# Minibinder design against a Spirochaetota protein-tyrosine-phosphatase

The target was a protein-tyrosine-phosphatase from Spirochaetota.

Target sequence: MYNVMFICTGNICRSPLAHAVMEQLVKEQGLEKSVSVDSSGTDAWHSGEMTDSRMRTTAARHGVKVHHRAQRLSAADFAKFNLLLVMDSQNYRNAVSLAKTPQERDKVKMFREFDPQGTGDVPDPWYGDMTDFETVWTMVDRTCRALLDEIKTRI

Starting minibinder sequence: GRKLTKKDKDYIRSVHDISSHIAHKLGVLNDEQMDELSPILHSAIKKEAKYLSDEEMAEKMFEEAVELLIKQGVKEKNIEKFGELFEELLAKL

Predicted starting complex, target first:
Amino acid sequence: MYNVMFICTGNICRSPLAHAVMEQLVKEQGLEKSVSVDSSGTDAWHSGEMTDSRMRTTAARHGVKVHHRAQRLSAADFAKFNLLLVMDSQNYRNAVSLAKTPQERDKVKMFREFDPQGTGDVPDPWYGDMTDFETVWTMVDRTCRALLDEIKTRI
Amino acid sequence: GRKLTKKDKDYIRSVHDISSHIAHKLGVLNDEQMDELSPILHSAIKKEAKYLSDEEMAEKMFEEAVELLIKQGVKEKNIEKFGELFEELLAKL
């Protein structure tokens, strides 16, 4: 089983979207027995809360259903997951601070390293309007598709 | 209106996060009602954050959250507890 975790700050917008998109792609390609997906946040304020309603609405417009309740990234996740994908540079710094070894730290990568249109942050749409949520959708969908292609070479 | 710095945005986001956390922790709103909280706070931020100090914005966000709780029929005892926890957590920022 190849285990992937997506990480943002609150686990209510960007990482739950990537989680849902990747799960749907994994299912569509018949990879459920080979690839497992989860998501978390670098802080705990929203733990137990449903994904932001604006993000759920945006995903639903594209045929993706999001059902994730927020959770906080824990040190135990470094043992459980093969790849920990952070949405921005602040998420990166916070995630690596929990890593206990160089091997654990090496599991943390910027999500958009897999983006065929270029690296960088996935912008946080929280302050924005629905066009900002659509921008995040486009980046996440595109990047998840390329990411799954890469993961398929590893399994 | 003023230009919001990163520090201002982080503070205002923390106020939202505190409000959401407390409402969820107290169990005073179900998931559907929780979905109403963030749009109300975001609307207030978008309209007023550049015209209010951070403290005034936090007060406005608190008032909007309490108005929602009242509208949803939350009991006065729980609204009072929401206010107590809000002040406690805000002071730790």

All structures and effects described here came from comparing computed models, and none was measured.

Trial 1. The starting binder received p.Asp10Leu and p.Asp35Leu together. Asp10, in helix 1, had no stable contact with the target, while Asp35, in helix 2, lay against target Ser53 and formed a salt bridge with target Arg56. Predicted affinity decreased sharply. The complex could not be modelled with confidence. Leucine cannot pair with arginine, so the lost salt bridge was a plausible cause, although the two changes were not separated.

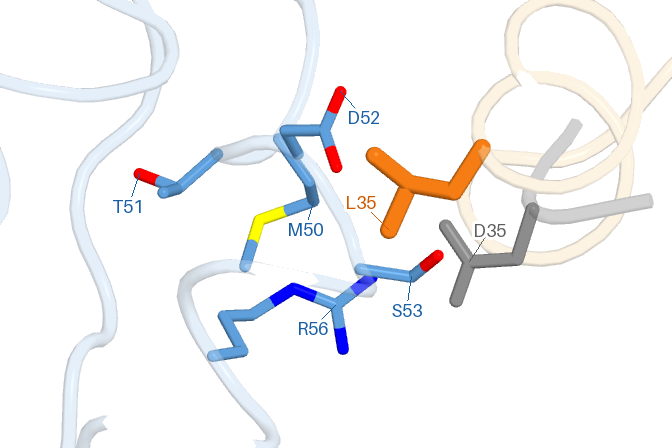
The p.Asp35Leu variant overlaid on the earlier pose near target Ser53 and Arg56, with the old side chain in gray, the new one in orange and target residues in blue. The close-ups each come from a single predicted structure, whose polar contacts are dashed; a bond that most other predictions lack is treated as absent in the text.

Trial 2. The change p.Asp31Val replaced a helix 2 aspartate that rested on target Met50 and paired with target Arg69. It scored far below the starting design, which remained the running best. No reliable binding pose emerged. Valine might suit a methionine neighbour, but it offers arginine no opposite charge, and that probably mattered more.

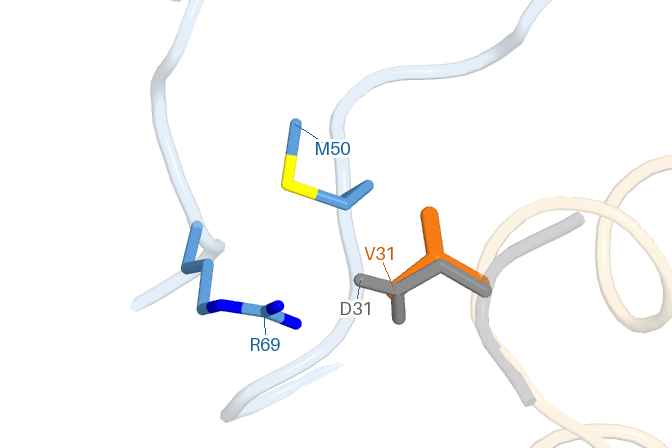
The p.Asp31Val variant overlaid on the earlier pose, with target Met50 and Arg69.

Trial 3. This trial combined p.Lys50Arg, in a binder loop, with p.Leu85Glu, in helix 4. Neither original residue touched the target consistently. Predicted affinity increased, and both changes were carried forward in the new running best. The new side chains made no lasting target contact either, so the contacts did not explain the gain, and neither change could be credited alone.

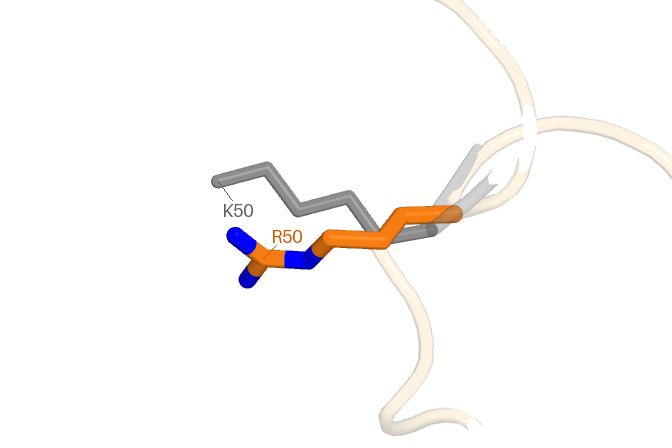
The p.Lys50Arg site, with no target residue near enough to be shown.

Trial 4. In helix 1, p.His16Arg changed a histidine that sat against target Trp126. The variant ranked worse than the running best. Arg16 still lay on Trp126, and binder His42 gained a hydrogen bond to the backbone of target Gly128. The contacts gave no clear cause, though a compact ring may fit beside the tryptophan better than a long, charged chain.

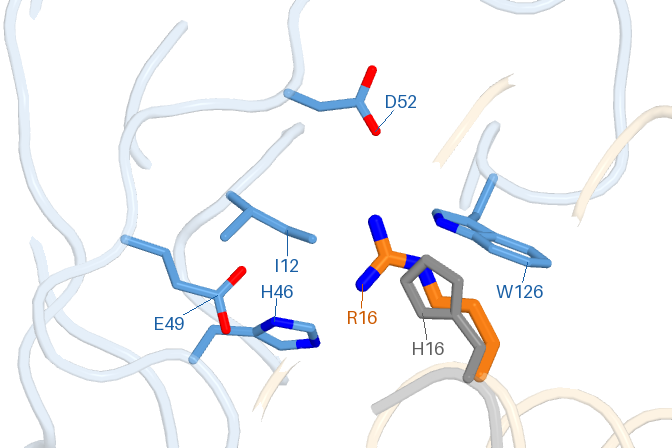
The p.His16Arg change among target Ile12, His46, Glu49, Asp52 and Trp126.

Trial 5. Binder Ser20, a helix 1 residue hydrogen-bonded to target Glu49, underwent p.Ser20Arg. The result was a predicted loss. Arg20 formed a salt bridge with Glu49, but binder Asp17 no longer packed against target Trp45, nor binder Asp31 against target Met50. The larger side chain may have won its charge pair at the expense of the surrounding fit.

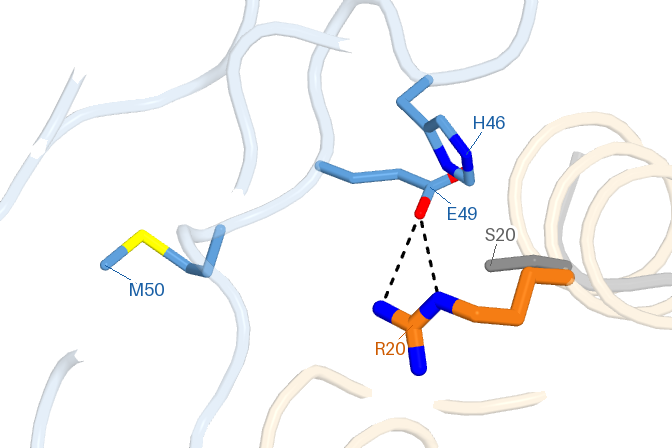
The p.Ser20Arg change beside target His46, Glu49 and Met50.

Trial 6. With p.Asp35Gln, a longer, neutral amide replaced the aspartate that touched target Ser53 and paired with target Arg56. This was predicted to be damaging. Gln35 kept only a hydrogen bond to Arg56. Elsewhere, binder Leu4 and Ile45 settled against target Tyr127, while binder Lys9 lost its backbone hydrogen bond to that residue. The result suggested that polarity alone could not replace the negative charge at position 35.

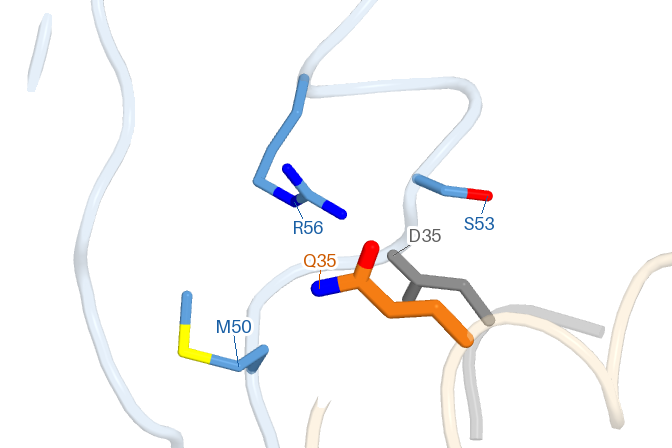
The p.Asp35Gln change with target Met50, Ser53 and Arg56.

Trial 7. The changes were p.Ile12Gly in helix 1 and p.Met34Gln in helix 2. Binder Ile12 only grazed target Tyr127, and binder Met34 made similarly faint contact with target Glu49. The pair ranked far worse than the running best. The binder's placement on the target became uncertain. Such light contacts hardly accounted for this, but glycine tends to destabilize helices, and removing hydrophobic side chains may have loosened the binder's own fold.

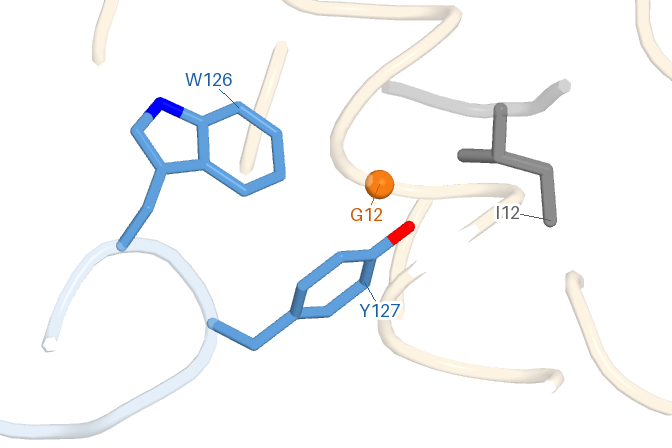
The p.Ile12Gly variant superposed on the earlier pose, near target Trp126 and Tyr127.

Trial 8. Here p.Arg13Met was paired with p.Asp35Thr. Binder Arg13, in helix 1, formed a salt bridge with target Asp124 and lay along target Trp126, while binder Asp35 contacted target Ser53 and Arg56. A large predicted loss followed. The model offered no trustworthy pose. Both replacements removed a charge that had a partner on the target, a likely reason for the loss, though their shares could not be told apart.

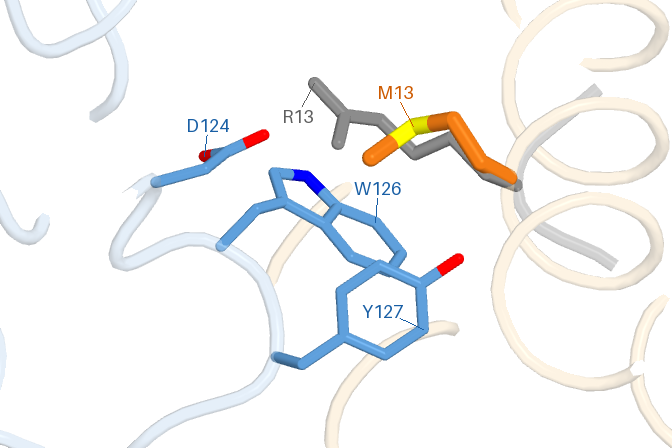
The p.Arg13Met change with target Asp124, Trp126 and Tyr127.

Trial 9. Two binder isoleucines were shortened by p.Ile18Ser and p.Ile45Val. Ile18, in helix 1, packed against target Trp45, and Ile45, in helix 2, against target Trp126. Predicted affinity decreased steeply. Ser18 scarcely reached Trp45, and Val45 contacted target Tyr127 in place of Trp126. Binder Asp31 also left target Met50, while binder His42 gained a hydrogen bond to the backbone of target Gly128. Reduced hydrophobic cover of the tryptophans was a likely cause, but neither change was tested alone.

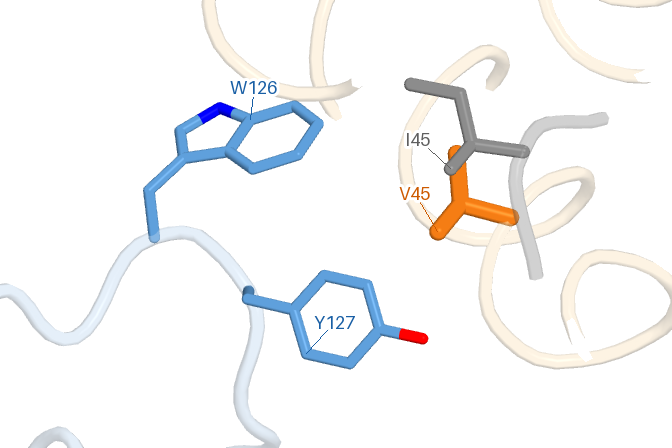
The p.Ile45Val change next to target Trp126 and Tyr127.

Trial 10. The change p.His24Arg altered a helix 1 residue lying over target Gly48 and Glu49. The variant scored well below the running best. Arg24 kept those contacts but formed no salt bridge with Glu49. Binder Ser20 lost its hydrogen bond to Glu49, and binder Asp31 lost its packing on target Met50. The long side chain seemed to disturb its neighbours' fit along this target loop.

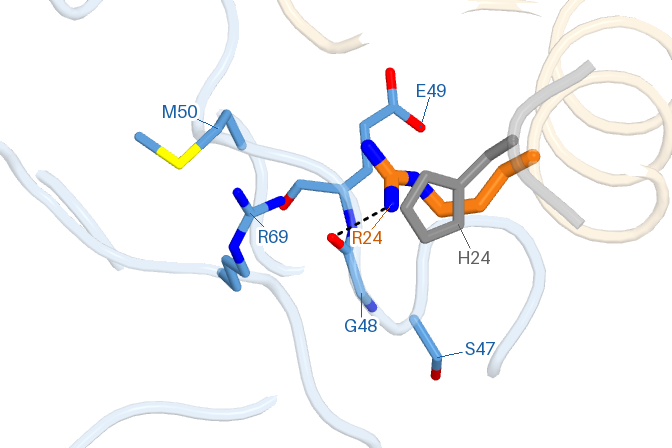
The p.His24Arg change with target Ser47 to Met50 and Arg69.

Trial 11. Proline was introduced into helix 2 by p.Asp31Pro, in place of the aspartate that contacted target Met50 and Arg69. It was predicted to be strongly damaging. Pro31 had no persistent target contact. Binder Leu4 and Ile45 gained packing on target Tyr127, and binder Lys9 lost its backbone hydrogen bond there. As with valine, the missing charge was the simplest explanation, and proline may also have constrained the backbone unfavorably.

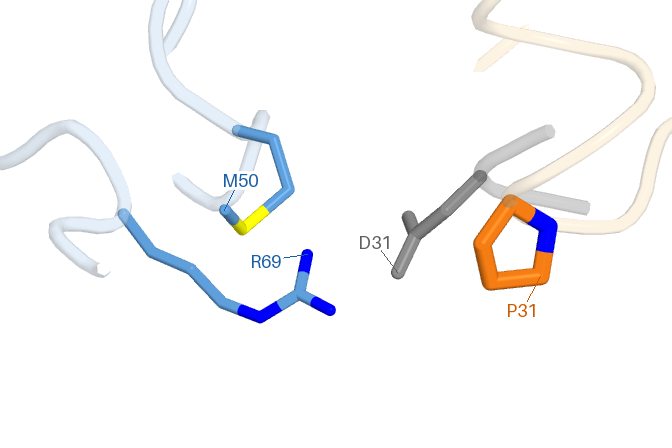
The p.Asp31Pro change near target Met50 and Arg69.

Trial 12. In helix 2, p.His42Leu replaced a histidine that, in the running best, hydrogen-bonded to target Arg54 and to the backbone of target Tyr127. The change was predicted to be advantageous and was carried forward. Leu42 packed against target Trp126 and Tyr127. Binder Ile12 gained contact with Trp126, and binder Lys46 lay against Tyr127 and hydrogen-bonded to its backbone, although Lys9 lost its own bond to Tyr127. Covering these aromatic rings with a nonpolar side chain was apparently worth more than the histidine's hydrogen bonds.

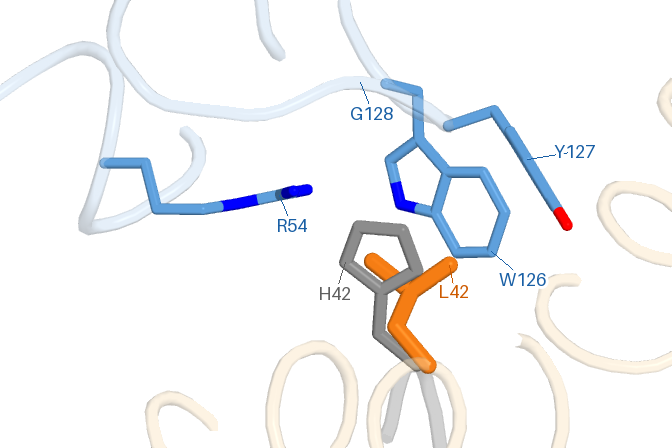
The p.His42Leu change among target Arg54, Trp126, Tyr127 and Gly128.

Trial 13. The change p.Ser38Tyr enlarged a helix 2 serine that hydrogen-bonded to target Trp126. It ranked worse than the running best, which now carried Leu42. Tyr38 leaned on target Arg54 and made no bond to Trp126. The new packing probably failed to compensate for a small hydroxyl group well placed beside the tryptophan.

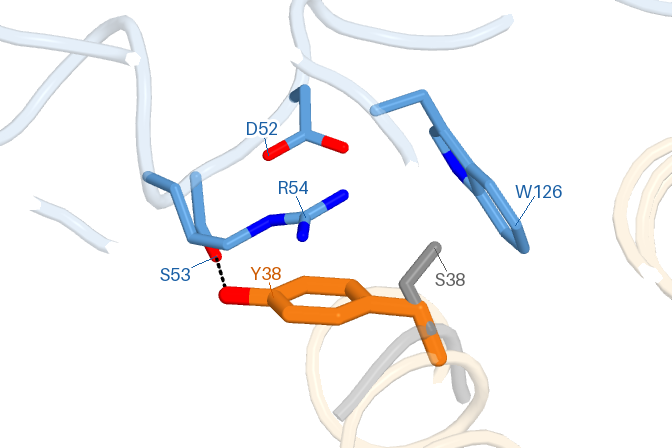
The p.Ser38Tyr change with target Asp52, Ser53, Arg54 and Trp126.

Trial 14. The change p.His24Arg was made again, this time in the binder carrying Leu42, where His24 still lay over target Gly48 and Glu49. Predicted affinity decreased, though less severely than in trial 10. Arg24 retained the packing and hydrogen-bonded to the backbone of target Ser47 and Gly48, but it also came close to target Arg69. Repulsion between the positive charges may have contributed here. In both backgrounds, arginine appeared to fit this loop less well than histidine.

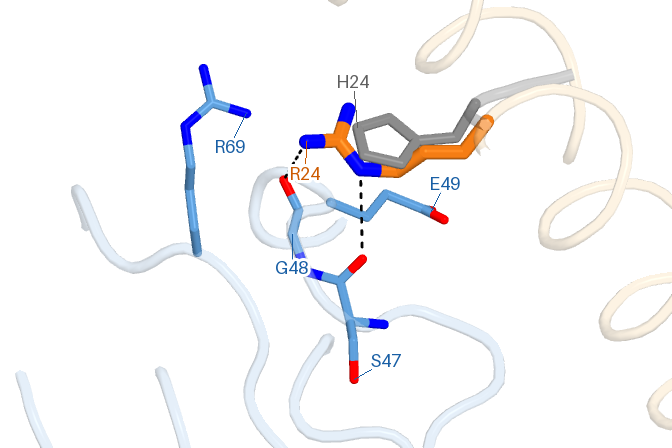
The p.His24Arg change beside target Ser47, Gly48, Glu49 and Arg69.

Trial 15. With p.Ser20Asn, an amide replaced the binder hydroxyl that hydrogen-bonded to target Glu49. The variant scored below the running best. Asn20 kept a hydrogen bond to Glu49 and added packing against target His46, so the contacts alone did not account for the drop. Taken with the arginine result, it suggested that this position preferred a small side chain.

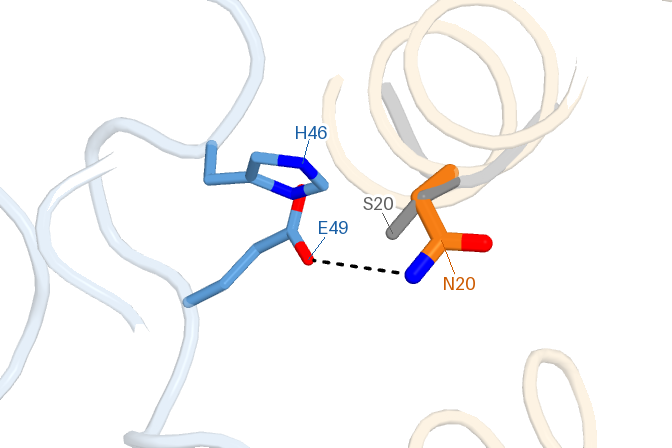
The p.Ser20Asn change with target His46 and Glu49.

Trial 16. The change p.Pro39Ala replaced a proline within helix 2 that had no regular contact with the target. It produced a predicted gain and became part of the running best. Ala39 did not engage the target either, but the interface shifted. Binder Lys9 and Arg13 gained backbone hydrogen bonds to target Tyr127, and Arg13 also packed against it. Binder Ile12 lost contact with target Trp126 and Tyr127, and binder Asp17 was no longer near the like charge of target Asp43. Alanine favors helices, so a more regular helix 2 may have seated the binder better.

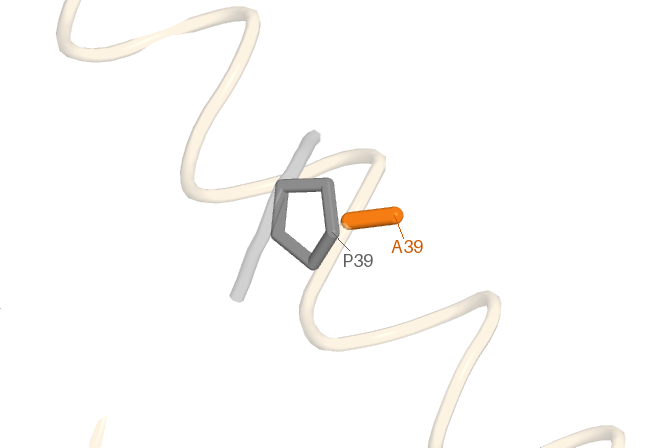
The p.Pro39Ala site, with no target residue close enough to appear.

Trial 17. The change p.Asp31Trp put a large aromatic side chain where aspartate touched target Met50 and paired with target Arg69. It ranked far worse than the running best. No convincing pose was found. Valine, proline and tryptophan differ greatly in shape, so their shared large losses pointed to the missing negative charge.

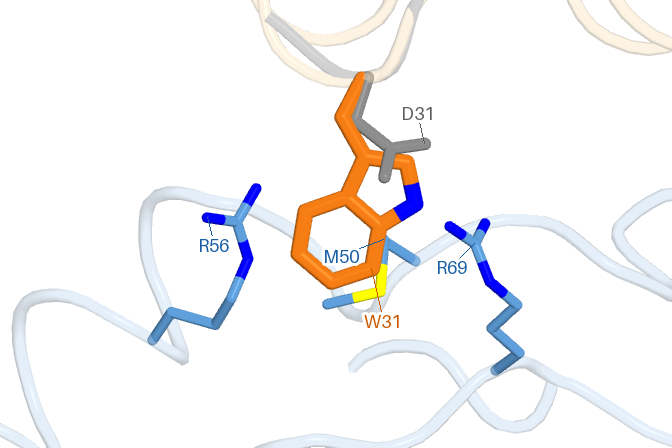
The p.Asp31Trp variant overlaid on the earlier pose, with target Met50, Arg56 and Arg69.

The best design overall came from trial 16 and carried p.Pro39Ala, p.His42Leu, p.Lys50Arg and p.Leu85Glu. It ranked far better than the starting design, and its interface was predicted with confidence.

Final minibinder sequence: GRKLTKKDKDYIRSVHDISSHIAHKLGVLNDEQMDELSAILLSAIKKEARYLSDEEMAEKMFEEAVELLIKQGVKEKNIEKFGEEFEELLAKL

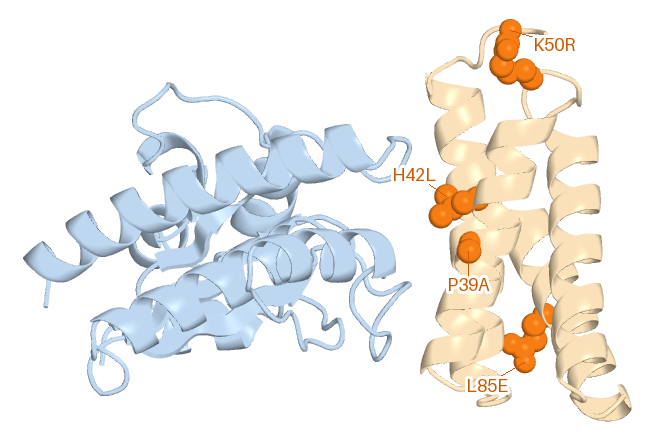
The whole final complex, with the target in pale blue, the binder in pale orange and the side chains that differ from the start as orange spheres.

Against this target, the predictions favored acidic side chains at binder positions 31 and 35, facing target Arg69 and Arg56. Every variant that removed either aspartate ranked worse, and each was tested by a change made alone. Binder Arg13 supplied a positive charge for target Asp124, although it was only replaced alongside another change.

Around the target's aromatic residues, the models mostly favored close packing. Leucine was preferred to histidine at binder position 42, and in the final design it lay against target Trp126 and Arg54. Binder Lys9, Arg13 and His16 also covered target Trp126 or Tyr127. Target Trp45 was met by binder Asp17, Ile18, His21 and Leu89, with Asp17 hydrogen-bonding to target His46 and His21 to the Trp45 backbone. Shortening binder Ile18 and Ile45 together brought a large predicted loss.

Elsewhere the predictions favored compact polar residues: serine at binder positions 20 and 38, and histidine at 16 and 24. They argued against arginine at 16, 20 and 24, asparagine at 20 and tyrosine at 38, even where new contacts appeared. Away from direct contact, they preferred alanine to proline at position 39, which suggested that the shape of the helix carrying the interface mattered too.